Designing a minibinder against an FkbM family methyltransferase

An arginine on a surface loop, next to an aspartate, was the most distinctive residue of this site on an FkbM family methyltransferase. Nearby helices offered a tryptophan and a leucine for nonpolar contact, and a loop near the end of the target chain also lay within reach of the 88-residue binder.

Target sequence: MKTVDVSYAGHTVRLANLPEYQKFYRKLSSGAWEARTFETLSRNLDRNTVCIDIGAWIGVTPMWSAQLAKSVIAVEPDPKCVGILKAISGTAPNVTILDGALACDCSVAINAVEGFGSSETSVLDIGDGECATVRGISIDEIMRQTEGSEVFVKIDIEGYEFAIADEIAKLRRYRVRGLQIAVHPQLYEKTLKGNRLRRRLKTAWATWKFGRLFAGFLPGPSFAKFGSLAGYVIKGVLFRRTPKGADLVFERPPARSDPERS

Starting binder sequence: GEKLKIYVTLYKTKENPYEVELKVIYGPGVHIDRIPFKTEEEAKKVFEKLKKLTGKELLELAIKNNPKLKKLREKYDEIEVIVIDKAN

Co-folded model of the target and the binder:
Amino acid sequence: MKTVDVSYAGHTVRLANLPEYQKFYRKLSSGAWEARTFETLSRNLDRNTVCIDIGAWIGVTPMWSAQLAKSVIAVEPDPKCVGILKAISGTAPNVTILDGALACDCSVAINAVEGFGSSETSVLDIGDGECATVRGISIDEIMRQTEGSEVFVKIDIEGYEFAIADEIAKLRRYRVRGLQIAVHPQLYEKTLKGNRLRRRLKTAWATWKFGRLFAGFLPGPSFAKFGSLAGYVIKGVLFRRTPKGADLVFERPPARSDPERS
Amino acid sequence: GEKLKIYVTLYKTKENPYEVELKVIYGPGVHIDRIPFKTEEEAKKVFEKLKKLTGKELLELAIKNNPKLKKLREKYDEIEVIVIDKAN
């Protein structure tokens, strides 16, 4: 596979040289793509921290993270993306690729609404895309690869996160310094049965519960973006829309600064 | 105002058992200098020297190794220095 060097977030990274990604690479190099994600990775990754990248796609964040972290474990179910990841990771000895979807079951169906290789491949059955059955990978299986190291976890699984919240909660068993997770309430709501009000209430509850998933374990984000359950329902009824997705960051604060240096 | 964050870290690693790292986080970008050492004594000597430097002095060390960072001299009003010892 042909590769191209793409510079973003302070590093040059070897990525797949495919026509369908060239427009995206220009956006990536301009700094317009997920700037806050790179800030979060930069402050949480170091030589003693393993990065777990679930929903690794074509390798943009895991290959970048490999330059900061002890090692990277990239989890990706999309067969085209897995092929790309394997092709570009050959020169990155600290990157391990697990081909499969984060799931509690041993196999799951995935759907590529925009076709395989897109950033929107999901376990959710919400469109007329290409379909495949892939291996399910548990949190415990992923964490065995870390050999007890402290980890930072990034999860972007396009709406499936709500359905497997209990599996994700297993991270509490391990040395997790932080987690960034993309939540997609609009995608989750599309999977629910019932009338609009009932679906909206279930989505609001699931979102609120998820934001508190690590209470007492990791400091979590403020839920000001989603508001209270009542506010979430009111927005749904009045505006007829589920709030758009967000990245939630749960992380330990940095070590104390040396006061003499201020 | 937004702060420039600079991390000075002492690591114990497997390959070169001690490293001193200077990490500069500037928005989405990051710059990293790593100096490997075979002995704790040598690593701690360098680490103690870096701990005594101001944020501006640490930024100048990073600029020396990566001149593209020169623009950071005037972009941030404040530099926060975070010192981490992970070698014990």

All structures and effects described here came from computation, and none from experiment. Each variant carried one replacement and was compared with the reference, meaning the best design up to that point.

In the starting model, the binder's strands lay across the site. The arginine, target R47, formed a salt bridge with binder E19 and touched binder Y11 and R34. Binder V30 and I32 met the nonpolar surface around target W64 and L68.

Variant 1. V83W put a large aromatic side chain on the binder's fourth strand, where valine had only grazed target A255, R256, D258 and R261. What it did, in the prediction, was boost binding. W83 formed a backbone-to-backbone hydrogen bond with target S257, binder K51 also bonded to S257, and binder Y7 came to rest against target R43, although binder Y11 lost touch with target D46. Since valine has the same backbone groups, the tryptophan probably acted indirectly, by helping the target loop settle along the strand. This design became the reference.

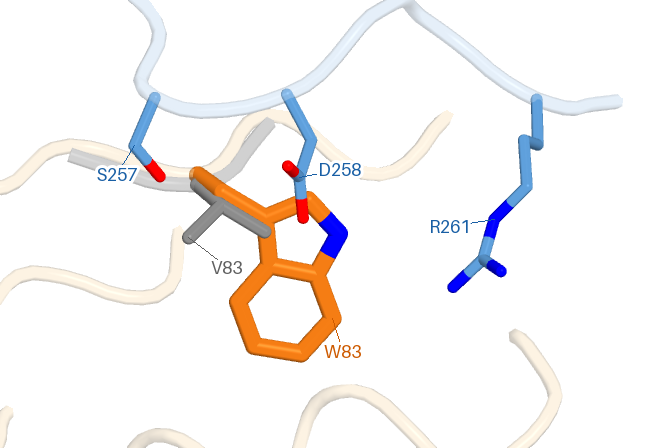
V83W near target S257, D258 and R261, with the old side chain in gray, the new one in orange and target residues in blue. Throughout, dashed lines are the polar contacts of just the one model drawn; the discussion ignores those that don't recur across predictions.

Variant 2. I25L exchanged one isomer for another on the second strand, where isoleucine lay against target S42 and R43. Predicted affinity fell sharply, and the reference was kept. Leucine touched the same residues, while the hydrogen bond from binder K51 to target S257 disappeared. These contacts hardly explained so large a loss. Isoleucine branches at its beta carbon, which suits a strand, and its particular shape may have fitted the target helix better.

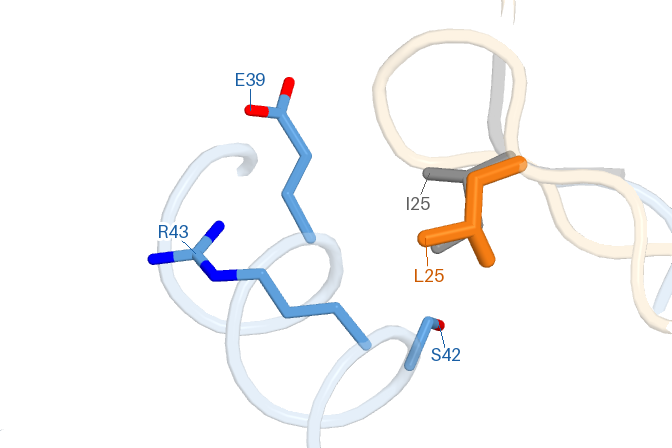
I25L beside target E39, S42 and R43.

Variant 3. L10F enlarged a first-strand residue that had no steady contact with the target. The variant was predicted to be about as able to bind as the reference, which stayed in place. Phenylalanine made no lasting contact either, so the extra bulk apparently had little bearing on the interface.

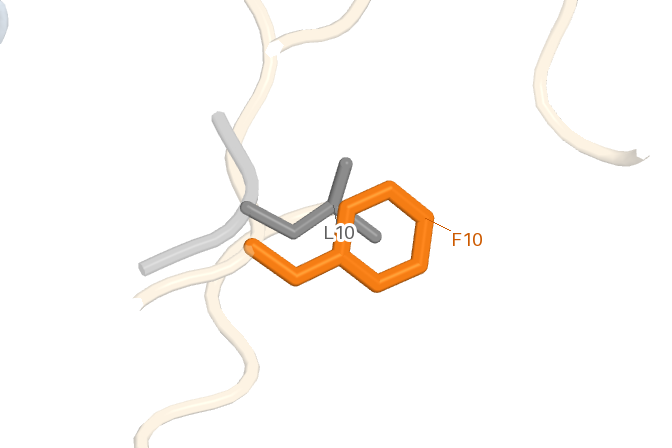
L10F, with no target residue close enough to be drawn.

Variant 4. K86N removed a positive charge from the binder's last loop, where lysine formed a salt bridge with target D46 but also sat near the like charge of target R177. With this replacement, the binder was expected to bind worse, and it was not adopted. Asparagine, shorter and neutral, only brushed D46. The salt bridge was probably worth more than any relief from repulsion.

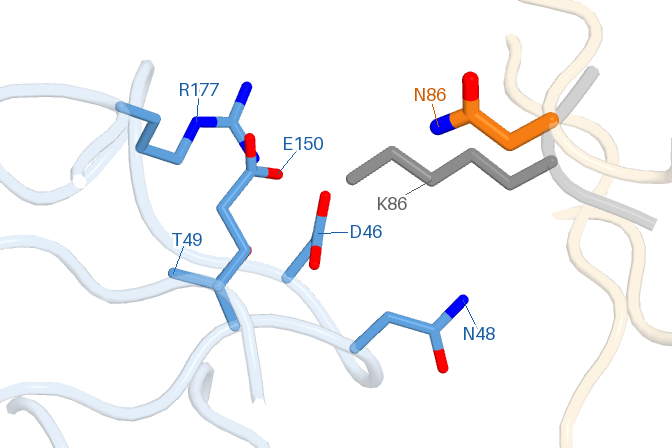
K86N among target D46, N48, T49, E150 and R177.

Variant 5. K12Y placed an aromatic ring on the first strand, where lysine had made glancing contact with target N48. For predicted binding it was harmful, and the reference stood. Tyrosine found no steady partner, and binder K51 lost its bond to target S257. New contacts did appear: binder Y11 bonded to the backbone of target R47, and binder N16 and K86 reached N48. Added contacts evidently did not guarantee a better interface, and the cause of the loss was unclear.

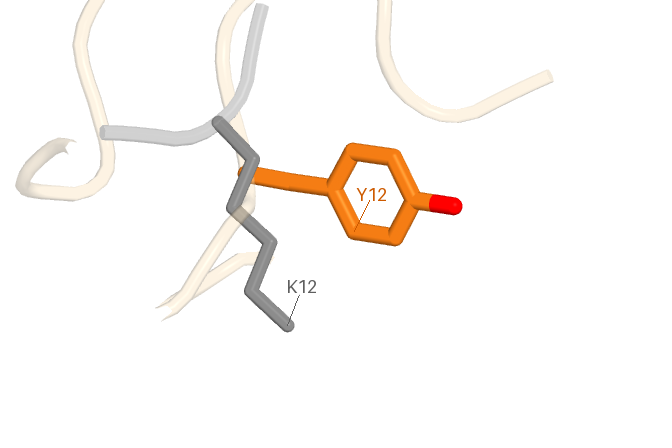
K12Y, with no target residue near enough to appear.

Variant 6. E19Y replaced the second-strand glutamate that formed a salt bridge with target R47. The variant was expected to bind far more weakly than the reference and was set aside. It could not be placed on the target with any certainty, so its contacts were unknown. A tyrosine ring can lie against an arginine but offers no negative charge, which suggested that the ion pair helped hold the binder in position.

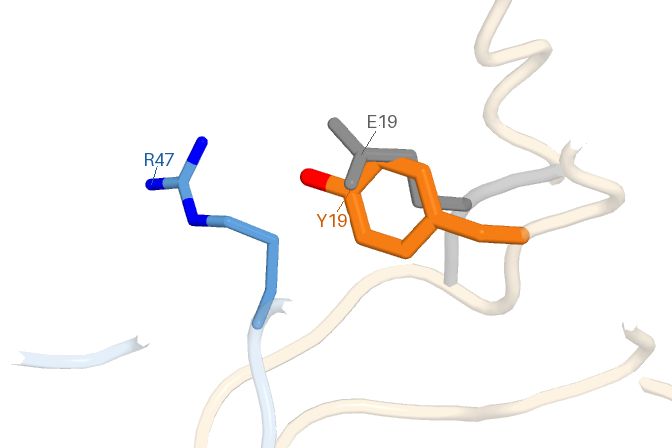
E19Y next to target R47.

Variant 7. K12S put a small polar residue in place of the lysine that skimmed target N48. Its effect was to reduce predicted binding, so lysine was retained. Serine had no stable contact, and the bond between binder K51 and target S257 was again absent. Since both a large and a small neutral residue fared worse here, lysine's charge or flexible reach may have mattered more than its faint contact implied.

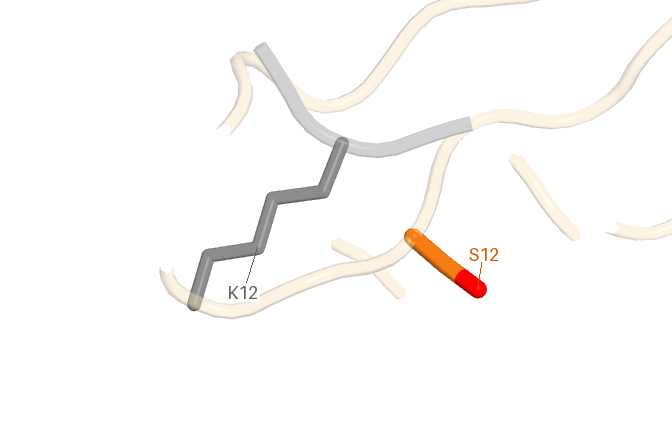
K12S, with the old binder laid onto the new pose and no target residue close enough to be drawn.

Variant 8. Y11H put a smaller, more polar ring on the first strand, where tyrosine rested against target R47 and N48. Predicted affinity stayed roughly level, and the reference was unchanged. The histidine kept only the contact with R47, while binder T13 came against that arginine and binder E15 formed a salt bridge with it. Gains and losses may have balanced. Binder K51 let go of target S257 here too, so losing that bond did not always carry a net penalty.

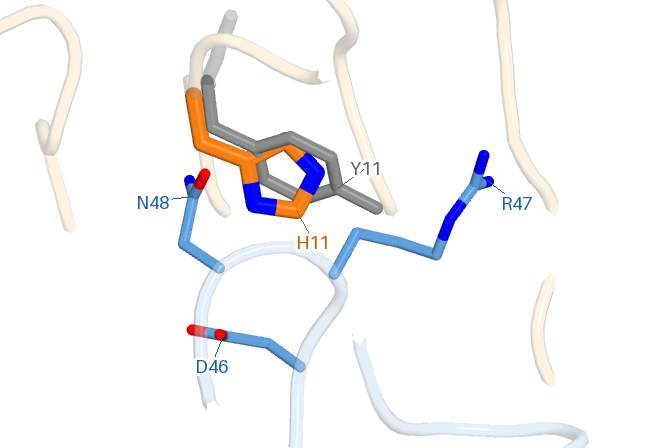
Y11H beside target D46, R47 and N48.

Variant 9. I82Y enlarged a fourth-strand residue that lay against target P254 and R256. The model left this variant less able to bind, and it was dropped. Tyrosine touched the same residues, but both binder K51 and the backbone of binder W83 lost their hydrogen bonds to target S257. The ring may have nudged the target loop out of line with the strand.

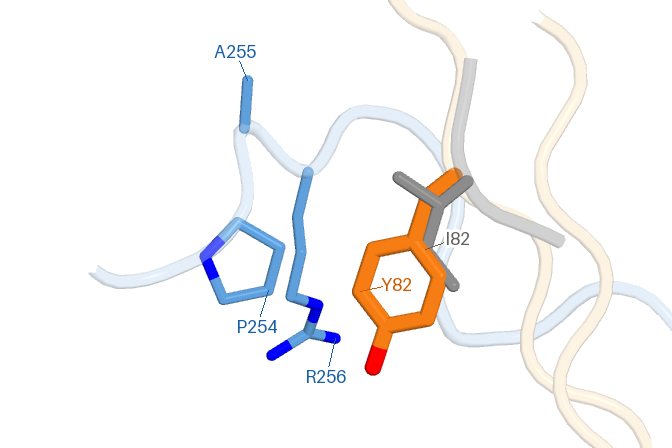
I82Y against target P254, A255 and R256.

Variant 10. R34E reversed a charge on the third strand. The binder's arginine had pressed against target R47, despite their like charges, and donated hydrogen bonds to the backbone of target Q67 and L68. With glutamate there, the binder was predicted to bind far worse, so R34 stayed. No reliable binding arrangement emerged. Charge alone would have recommended the replacement, but glutamate is shorter and cannot donate hydrogen bonds to backbone carbonyls. Arginines can also stack on one another, and these interactions probably outweighed the repulsion.

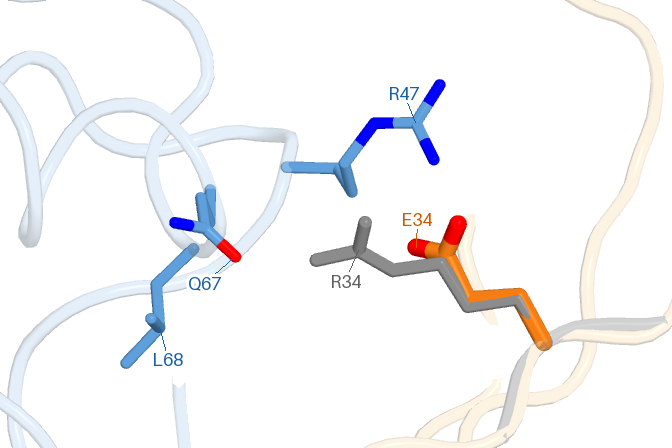
R34E near target R47, Q67 and L68, with the variant laid onto the reference's pose.

Variant 11. V30Y altered a third-strand valine that shared a backbone hydrogen bond with target A9 and nestled against target H11, S42 and W64. The replacement was detrimental to computed binding and was not kept. Tyrosine retained the side-chain contacts, reached target L68 and bonded to target Q67, and binder P28 gained contact with target Y8 and A9. However, the backbone bond moved from A9 to target H11, binder R34 lost its bond to Q67, and binder K51 and W83 lost theirs to target S257. The larger residue seemed to fit only by shifting the rest of the interface.

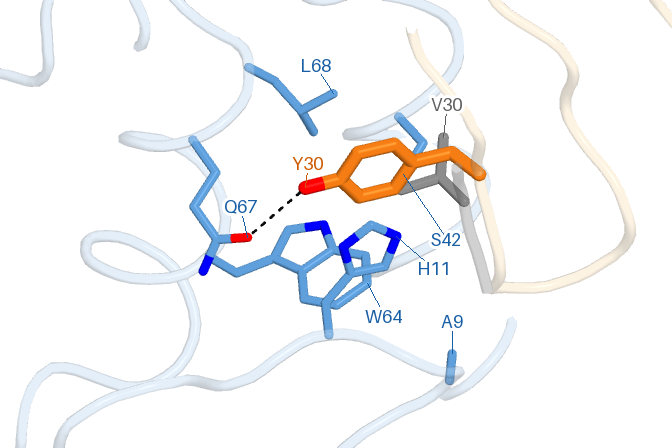
V30Y among target A9, H11, S42, W64, Q67 and L68.

Variant 12. F47H changed a residue in the binder's first helix that had just brushed target S257. The variant was expected to bind about as tightly as the reference, which remained. Histidine had no steady contact, and binder Y11 slipped away from target N48. The phenylalanine probably contributed little at the interface.

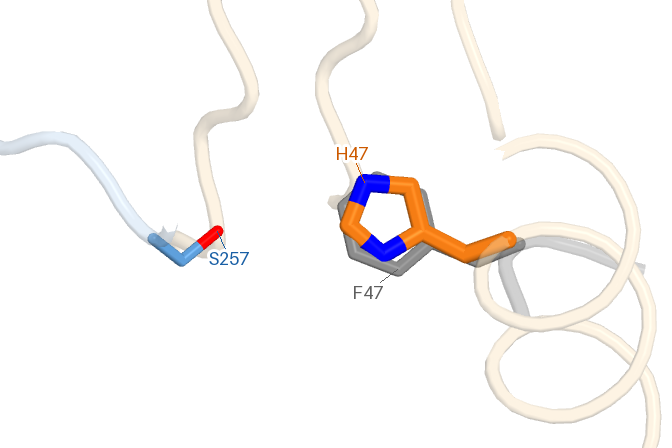
F47H near target S257.

Variant 13. E21D shortened a second-strand acid that lightly touched target D46 and R47. It lowered predicted binding and was discarded. Aspartate made no consistent contact, and binder R34 lost its bond to the backbone of target L68. The charge was the same, so glutamate's extra length may have been what kept it usefully close to R47.

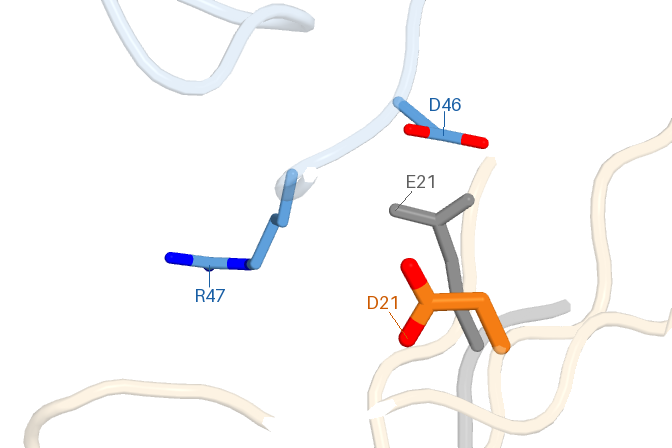
E21D near target D46 and R47.

Variant 14. L53F introduced an aromatic ring in a binder loop, at a position with no steady target contact in the reference. Predicted affinity rose, and this design, which also carried V83W, became the reference. Phenylalanine made no steady contact of its own, but binder W83 gained a backbone hydrogen bond and close contact with target D258. The benefit was presumably indirect, perhaps through packing within the binder that positioned the tryptophan better.

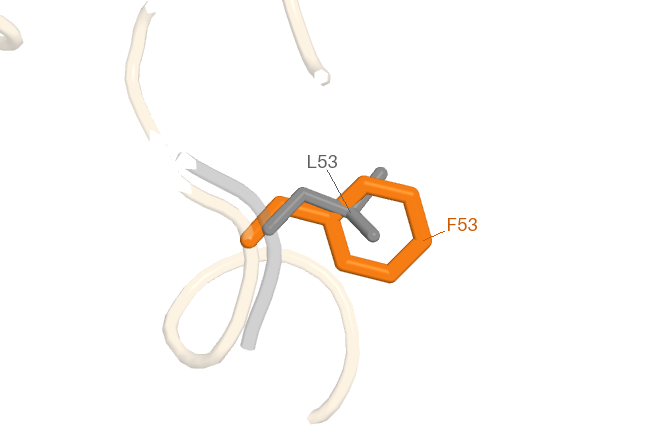
L53F, with no target residue within drawing range.

Variant 15. Y11L substituted an aliphatic side chain for the tyrosine lying against target R47 and N48. The variant was predicted to be better able to bind, and it became the reference, with V83W and L53F carried along. Leucine kept both contacts and added target D46, although binder R34 gave up its bond to the backbone of target L68. Taken with the level result for histidine, this suggested that tyrosine was dispensable and that a compact nonpolar group fitted this loop better than either ring.

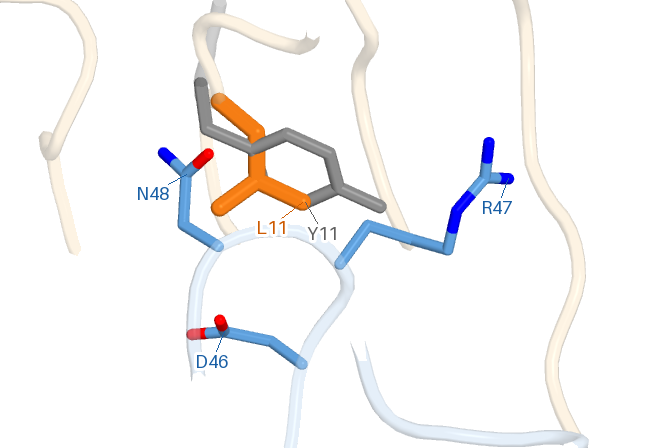
Y11L against target D46, R47 and N48.

Variant 16. K23R kept the positive charge of a second-strand lysine that touched target S42 and hydrogen bonded to the backbone of target S42 and L45. With arginine, the binder was expected to bind much worse, and the reference was retained. The model gave no dependable placement on the target. Lysine's small ammonium tip probably fitted among the carbonyls at the end of the target helix, where a broad, flat guanidinium group could not.

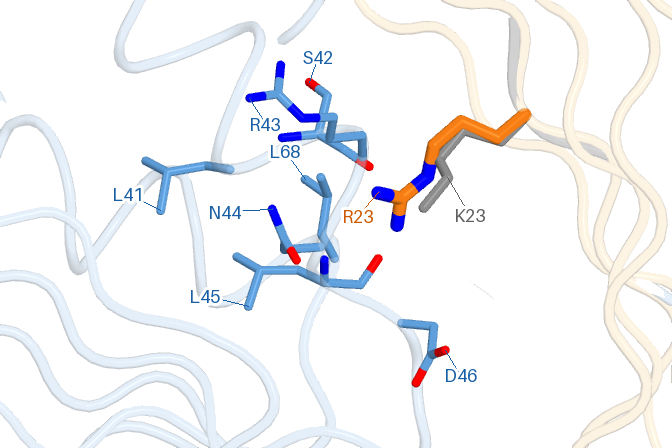
K23R near target S42, R43, L45 and D46, with the variant laid onto the reference's pose.

The best design overall was variant 15, carrying Y11L/L53F/V83W. It was predicted to bind far better than the starting design, and its interface was modelled with confidence.

Final binder sequence: GEKLKIYVTLLKTKENPYEVELKVIYGPGVHIDRIPFKTEEEAKKVFEKLKKFTGKELLELAIKNNPKLKKLREKYDEIEVIWIDKAN

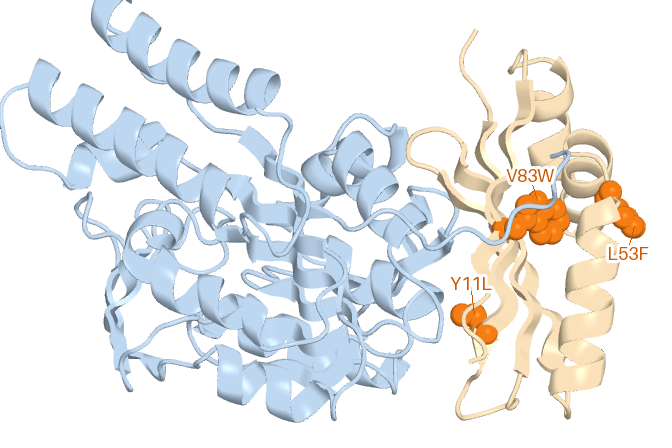
The whole final complex, with the target in pale blue, the binder in pale orange and the side chains that differ from the start as orange spheres.

Around target D46, R47 and N48, the predictions favored a combination of charge and close fit. The binder's E19 paired with R47, joined by E15 in the final model, and its K86 paired with target D46 and E150. Leucine was preferred at binder position 11, lysine at 12 and glutamate at 21. Along the target helices, the models favored binder K23 and R34 as hydrogen bond donors to the backbone, with the beta-branched I25 and V30 for packing. At the target loop from P254 to P259, they favored isoleucine at binder position 82 and tryptophan at 83, apparently supported by phenylalanine at 53.

The predictions argued against giving up the salt bridges at binder positions 19 and 86, putting tyrosine at 30 or 82, or reversing the charge at 34 simply because another arginine was nearby. They also warned against trusting conservative replacements, since I25L and K23R were among the most damaging to predicted binding.